The target was inosine-5'-monophosphate dehydrogenase from Eubacteriales, an enzyme of guanine nucleotide synthesis, represented here by what may be a single domain. Its site was a largely hydrophobic surface formed by two helical stretches and bordered by polar and charged residues.

Target sequence: MKIRDIMHYEVVMLNPEDTVKKALDLMNEKKINGAPVVDKYRKLQGIVVKADIYRFLIEEGHYDTYPISNIMTKSVVTADIDEDIVDAAQKIIENNIEAIPILEDKKVVGLLSMENIIEHFIELNKRR

The starting binder was a nanobody of 112 residues: EVQLVESGGGLVQAGGSLRLSCVASGITHDLNVVAWYRQPPGNERDWVATILFSYEIYADSVKGRFTVSRDNAKNTLYLQMNSLEPEDTATYYCWDYLEQIWGQGTLVTVSS

The two are predicted to dock like this:
């Protein structure tokens, strides 16, 4: 079963120059825990998650006016939209991450979480 | 080649417990994506429980009563079934996602 079969294409994306405040506000508004950071061509630059934002803000001298490029993870594990969802799950677990950016033709098209994969397994099992 | 063999089925009274085993032979991978299904007499196969790496997921009908587990050193998947009900009567099958294969099944009969 391929990632394209379960993924929602409506993903929130951030730019490296967005502030920590904007990123956190957007994540709270959209009820999401993380977002890919992309350039103007939707090429992946990094990923930001709420845990990293909170960890950043509790340190002295760190403010929510800083750009997210200061806190984003730049070495990002990704998956192609045509990969099997189990391979994506394995990448999430083995890399101890919460979600994985999904690429189609080298552009970010979504973000896949373990919760999304589990929800899909529950839905699929209703039909077997 | 690759085979899954279930065992541990039998006759048990309502309220009882039973532990099923599924031994995988010929596999070259850990049992990271594996499941239990059951087929009640005269009905279609229903999902019971899945191991997805470190996650365990259960059908609503068995939550709190059944526990799935595994021992990768023995290539064995387990299903602990507690508080059994007559509606749990079925042939139980294990399934491996990576090999896309089913076991042959083991019959569980729960009498009232």

All structures and effects on binding described here came from structure prediction, and none was measured in the laboratory. Residues are numbered sequentially along each chain, not by an antibody scheme.

Initially, the binder's CDR2 loop laid Leu52, Phe53, Tyr55 and Ile57 across the target helices, while Val33 of CDR1 met target Val86 and Phe121. In CDR3, Tyr97 hydrogen-bonded to target Asp84 and the Met1 backbone, and Trp95 rested against target Arg128. Framework residues Tyr37 and Trp47 reached target Asn125. Each candidate was made by changing the best binder so far, termed the parent, and was compared with it.

In silico, changing phenylalanine 53 to tryptophan and serine 54 to valine lowered affinity. In the parent, Phe53 lay against target Val86, Ala89, Gln90 and Ile93, whereas Ser54 only grazed Ile93. The candidate could not be placed reliably. The larger side chains may have crowded this helix, but their effects were not separable.

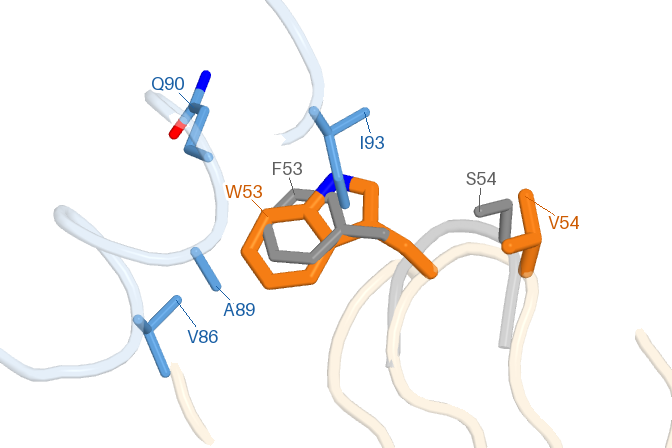
Phenylalanine 53 to tryptophan and serine 54 to valine, with old side chains in gray, new ones in orange and target Val86, Ala89, Gln90 and Ile93 in blue. Throughout, dashed lines are the polar contacts of just the one model drawn; the discussion ignores those that don't recur across predictions.

The candidate combining tyrosine 55 to leucine with isoleucine 57 to methionine was predicted to perform worse than the parent. The binder adopted a different pose: position 55 moved from target Ile93, Met114 and Ile118 to Val86 and Phe121, and position 57 from target Ile118 to Val86. Hydrophobicity alone was apparently insufficient to preserve the original fit.

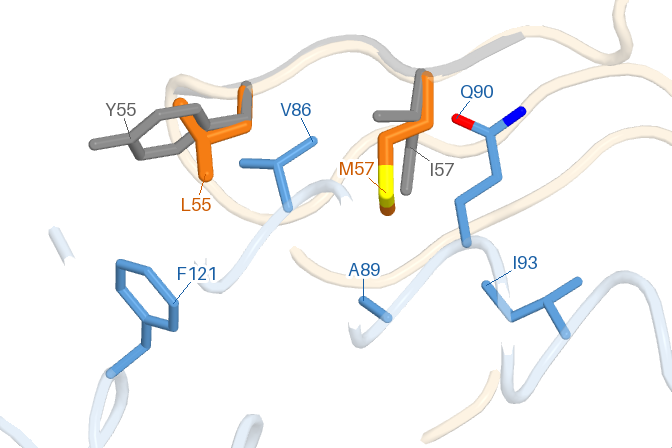
Tyrosine 55 to leucine and isoleucine 57 to methionine near target Val86, Ile93 and Phe121, with the parent overlaid on the new pose.

Computed affinity after changing tyrosine 55 to glutamine and isoleucine 57 to valine turned out far lower. No dependable pose emerged. Both original residues had touched target Ile118, and exchanging a ring for a polar amide while shortening its neighbour probably left that nonpolar surface poorly covered.

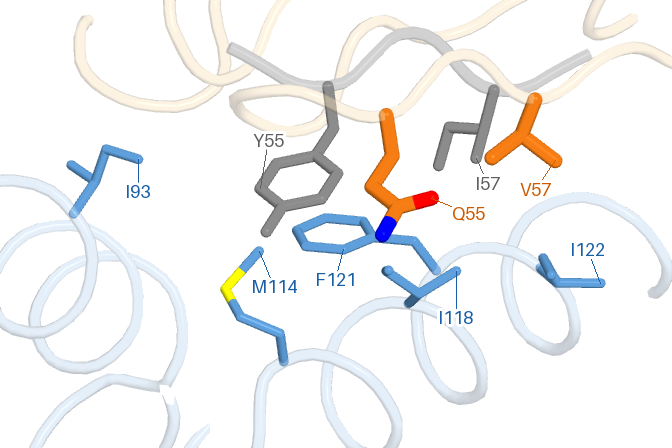
Tyrosine 55 to glutamine and isoleucine 57 to valine beside target Ile93, Met114, Ile118, Phe121 and Ile122.

Compared with the parent, leucine 52 to isoleucine with phenylalanine 53 to leucine gave weaker predicted binding. Leu52 had contacted target Phe121, and Phe53 the helix bearing target Val86, but the new arrangement was uncertain. Since both changes preserved hydrophobicity, altered branching or loss of the flat ring was a plausible cause.

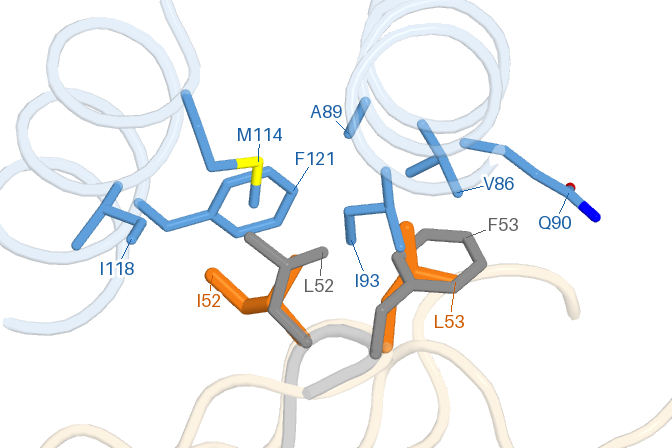
Leucine 52 to isoleucine and phenylalanine 53 to leucine among target residues including Val86, Ile93 and Phe121.

Changing tyrosine 55 to serine and tyrosine 97 to proline brought a steep decline in modelled binding. The complex was left ill defined. Serine would offer little of Tyr55's packing surface, and proline could not reproduce Tyr97's hydrogen bonds to target Met1 and Asp84, so either loss could have been responsible.

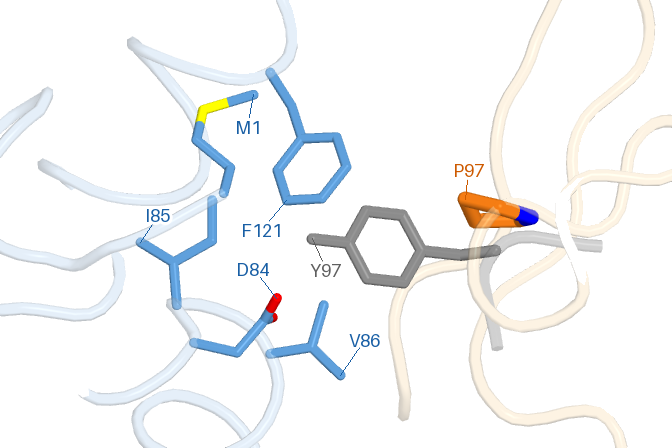
Tyrosine 97 to proline, overlaid on the parent's pose, with target Met1, Asp84, Ile85, Val86 and Phe121.

The predicted effect of serine 54 to isoleucine with isoleucine 57 to proline was to reduce binding greatly. Ile57 had rested on target Ile118, and no trustworthy placement was found after the change. Proline restricts the backbone and lacks an amide hydrogen, so it may have distorted CDR2, although added bulk at position 54 could also have contributed.

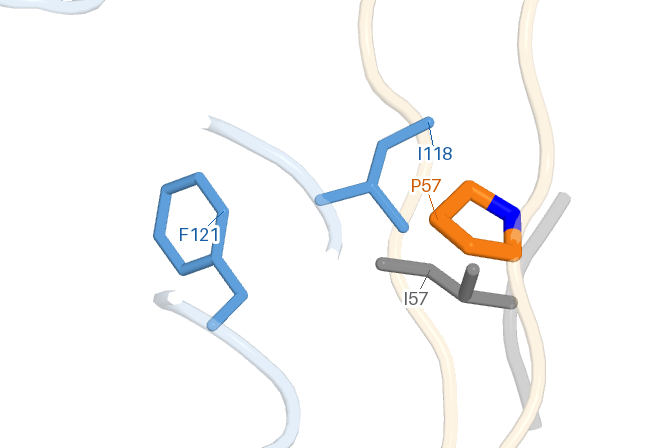
Isoleucine 57 to proline beside target Ile118 and Phe121.

In silico, phenylalanine 53 to leucine with tyrosine 97 to arginine lowered affinity sharply. The candidate's position was unresolved. Arginine could in principle pair with target Asp84, but Tyr97 had also pressed its ring against target Val86 and Phe121. Losing that ring along with Phe53 probably outweighed any electrostatic benefit.

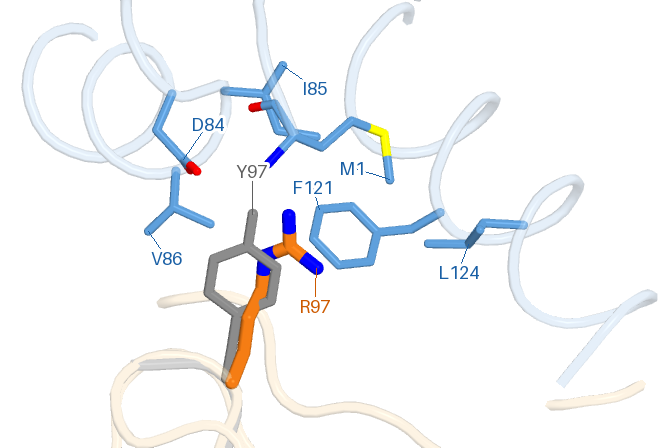
Tyrosine 97 to arginine, overlaid on the parent's pose, near target Met1, Asp84, Val86 and Phe121.

The candidate carrying valine 34 to methionine and leucine 98 to tyrosine was predicted to outperform the parent. Leu98 had scarcely reached target Val86, whereas Tyr98 packed against it, and binder Leu52 gained contact with target Met114. Position 34 made no persistent target contact in either form. The broader ring offered a plausible explanation, though Met34 might have acted through the fold. Both changes were carried forward.

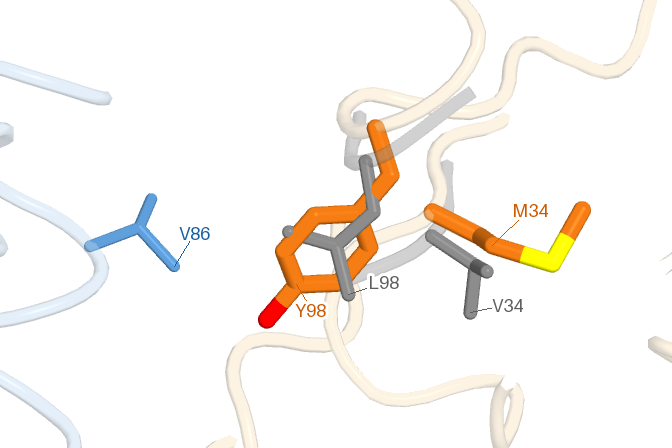
Valine 34 to methionine and leucine 98 to tyrosine, with target Val86.

Modelled affinity following valine 33 to isoleucine and tyrosine 98 to phenylalanine proved much lower. Ile33 kept target Val86 but lost Phe121, and Phe98 no longer held any steady contact. Binder Tyr97 also lost its hydrogen bond to target Met1 and its packing against Asp84. An extra methyl group, a missing hydroxyl or both thus seemed to disturb neighbouring interactions.

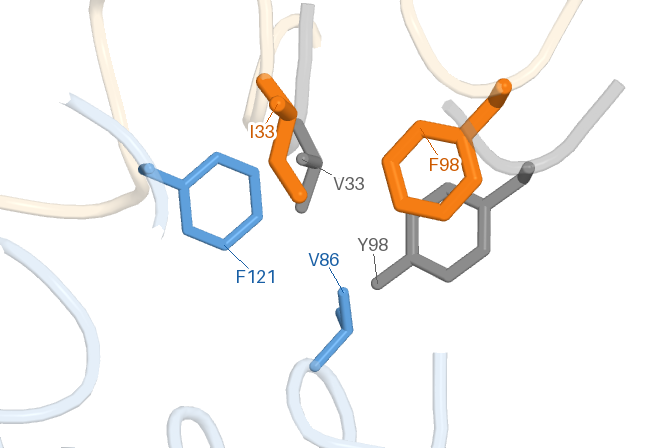
Valine 33 to isoleucine and tyrosine 98 to phenylalanine beside target Val86 and Phe121.

Relative to the parent, glutamine 100 to aspartate gave stronger predicted binding. This CDR3 position had made no lasting contact, but the new carboxylate formed a salt bridge with target Arg128, and binder Trp47 gained contact with target Lys126. Charge pairing at the edge of the site was the likely cause, and this candidate became the parent.

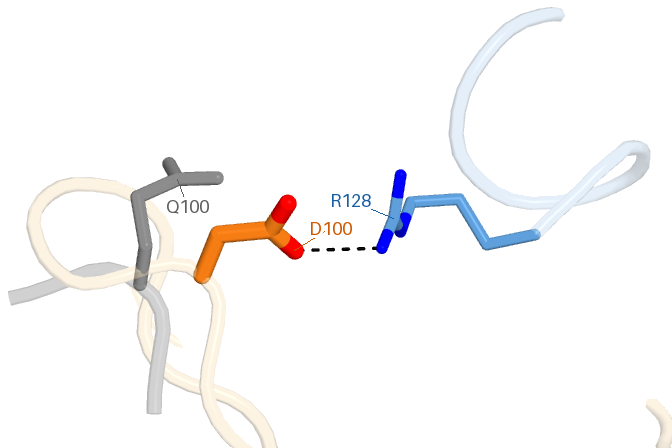
Glutamine 100 to aspartate, with target Arg128.

Changing isoleucine 57 to phenylalanine produced no appreciable shift in computed binding. The ring retained contact with target Ile118 and Ile122 and also reached Phe121. An aromatic residue therefore appeared to fit, but the wider contact brought no evident benefit, and the parent was kept.

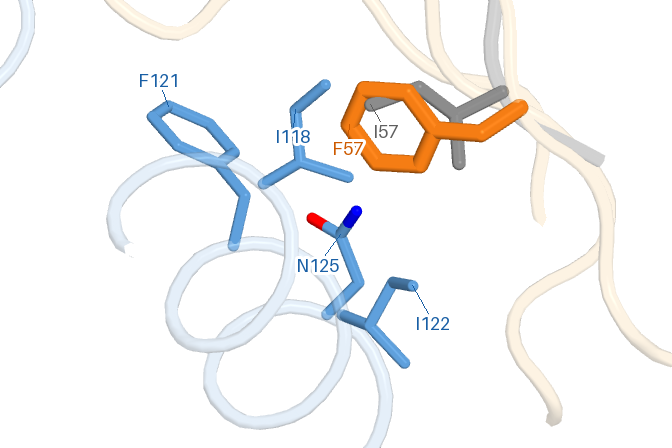
Isoleucine 57 to phenylalanine beside target Ile118, Phe121, Ile122 and Asn125.

The modelled effect of leucine 52 to aspartate was to reduce binding severely. Leu52 had lain against target Met114, within the hydrophobic face, and the candidate had no reliable pose. Burying a carboxylate without a compensating partner carries a high desolvation cost, which probably explained the loss.

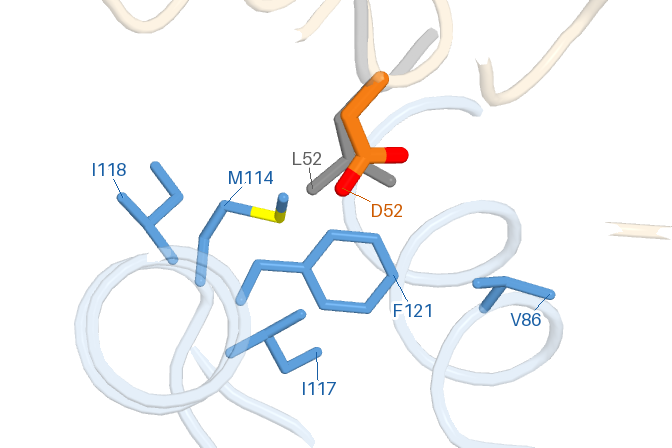
Leucine 52 to aspartate, overlaid on the parent's pose, with target Val86, Met114, Ile117, Ile118 and Phe121.

In silico, leucine 52 to lysine with tyrosine 98 to valine greatly lowered affinity. The binding geometry was again uncertain. A positive charge near target Met114 may have been as unwelcome as a negative one, but removal of the Tyr98 ring from target Val86 confounded that reading.

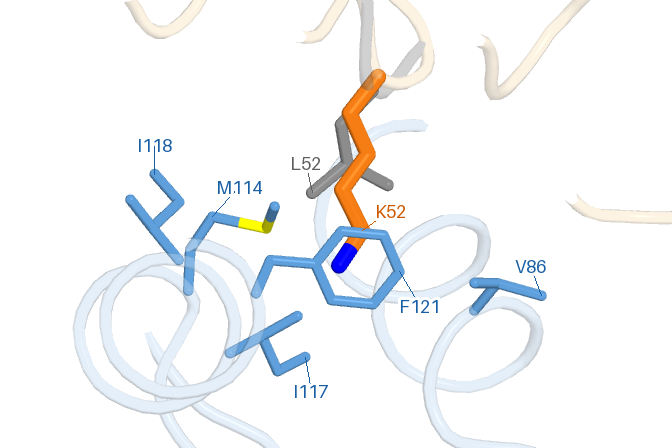
Leucine 52 to lysine, overlaid on the parent's pose, near target Val86, Met114 and Phe121.

The candidate with leucine 52 changed to tryptophan was predicted to perform on a par with the parent. The indole kept target Met114 and extended to Ile85, Val86, Ala89, Ile117, Ile118 and Phe121, while binder Trp47 gained a backbone hydrogen bond with target Lys126. However, target Asn125 lost hydrogen bonds from binder Tyr37 and Thr50 and packing from Trp47. Gains and losses may have cancelled, and the change was not retained.

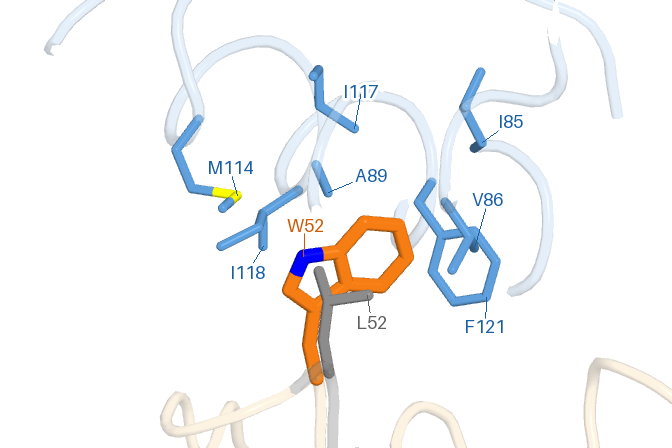
Leucine 52 to tryptophan among target Ile85, Val86, Ala89, Met114, Ile117, Ile118 and Phe121.

Computed affinity following threonine 28 to aspartate was essentially unchanged. Neither residue engaged the target steadily from this CDR1 position, so the added charge presumably had no partner. The parent was retained.

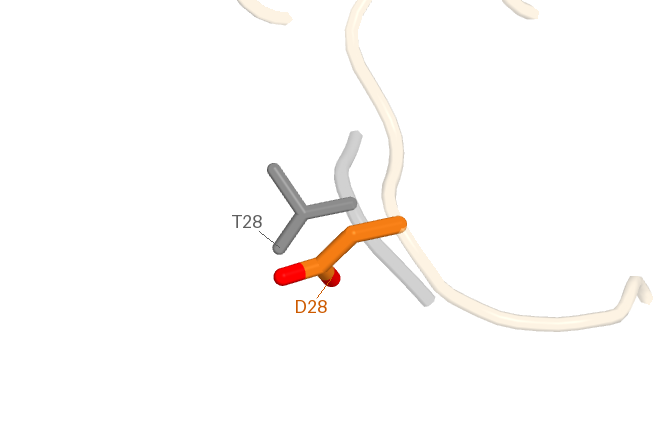
Threonine 28 to aspartate, with no target residue close enough to be drawn.

Set against the parent, histidine 29 to arginine with tyrosine 55 to methionine gave roughly equivalent predicted binding. Position 29 remained without a stable contact, while Met55 kept target Ile93 and Met114 but lost Ile118. Elsewhere, binder Leu52 and Trp95 gained contacts as Tyr37 and Trp47 lost some. Methionine's long nonpolar chain seemed an adequate substitute for the ring, but neither change was kept.

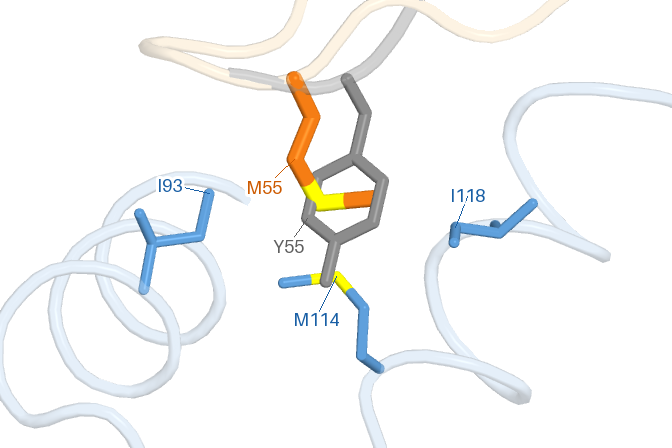
Tyrosine 55 to methionine beside target Ile93, Met114 and Ile118.

Changing leucine 52 to lysine and tryptophan 95 to tyrosine brought a large decline in modelled binding. No convincing complex was obtained. The result was consistent with a penalty for charge at position 52, although a smaller ring against target Arg128 may have added to it.

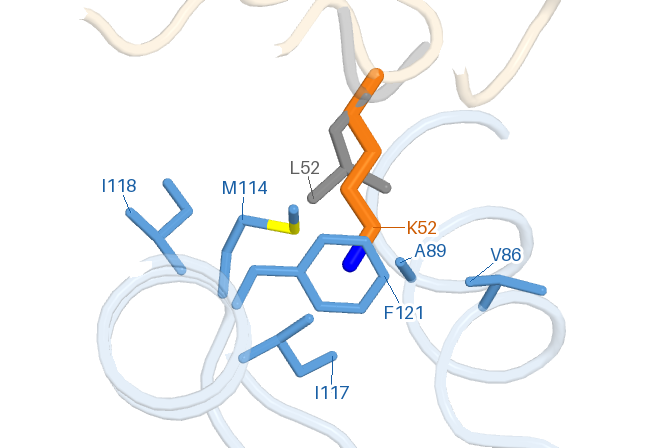
Leucine 52 to lysine, overlaid on the parent's pose, near target Val86, Ala89, Met114 and Phe121.

The predicted effect of phenylalanine 53 to tyrosine with tyrosine 97 to isoleucine was to weaken binding drastically. The candidate could not be positioned with confidence. Isoleucine lacked the hydroxyl with which to reach target Met1 and Asp84, while Tyr53 would add one near target Ala89 and Ile93, and either might have been costly.

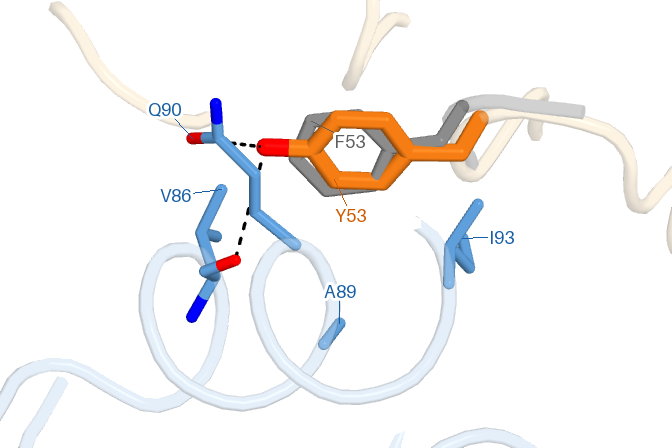
Phenylalanine 53 to tyrosine beside target Val86, Ala89, Gln90 and Ile93.

In silico, valine 33 to alanine with isoleucine 57 to phenylalanine raised affinity. Ala33 still touched target Val86 and Phe121, and Phe57 target Ile118 and Ile122. Binder Thr50 gained packing against target Ile122 and Asn125, and binder Leu52 against Val86, whereas Tyr37 lost a hydrogen bond to target Asn125 and Tyr55 left target Ile93. Because Phe57 alone had been neutral, Ala33 appeared decisive, at least alongside that ring, perhaps by letting neighbouring residues settle closer. Both changes were kept.

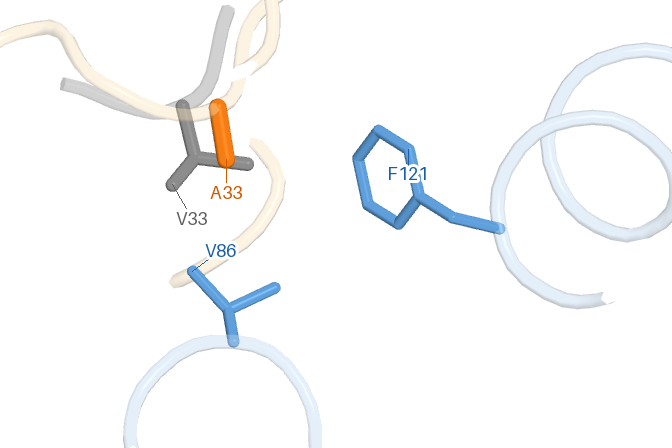
Valine 33 to alanine beside target Val86 and Phe121.

This candidate was the best overall, with a confidently modelled interface and far better predicted binding than the starting design. It combined valine 33 to alanine, valine 34 to methionine, isoleucine 57 to phenylalanine, leucine 98 to tyrosine and glutamine 100 to aspartate.

Final sequence: EVQLVESGGGLVQAGGSLRLSCVASGITHDLNAMAWYRQPPGNERDWVATILFSYEFYADSVKGRFTVSRDNAKNTLYLQMNSLEPEDTATYYCWDYYEDIWGQGTLVTVSS

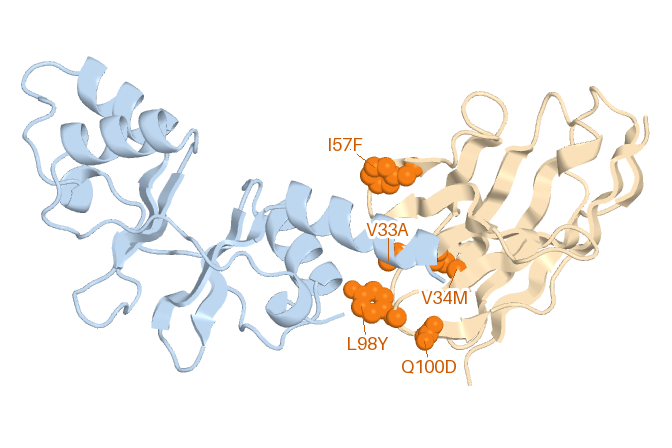
The whole final complex, with the target in pale blue, the binder in pale orange and side chains differing from the start as orange spheres.

Taken together, the predictions favored close nonpolar coverage of target Val86, Met114, Ile118 and Phe121. On the binder, this meant phenylalanine at position 53, leucine or tryptophan at 52, tyrosine or possibly methionine at 55, and isoleucine or phenylalanine at 57, the latter best paired with a small alanine at 33. Around this core they favored polar partners: binder Tyr97 for target Met1 and Asp84, Tyr37 and Thr50 for target Asn125, and Asp100, supported by Trp95 packing, for target Arg128. Binder Tyr98 served both roles, covering target Val86 and hydrogen-bonding to Asp87 in the final model.

The predictions disfavored charge at binder position 52 most clearly. On the less direct evidence of paired changes, they also argued against proline at 57, serine or glutamine at 55, added bulk at 33, and replacement of Phe53, Tyr97 or Tyr98. Larger hydrophobic side chains were not sufficient in themselves, and the favored binder filled the nonpolar face while keeping its hydrogen bonds and salt bridge at the rim.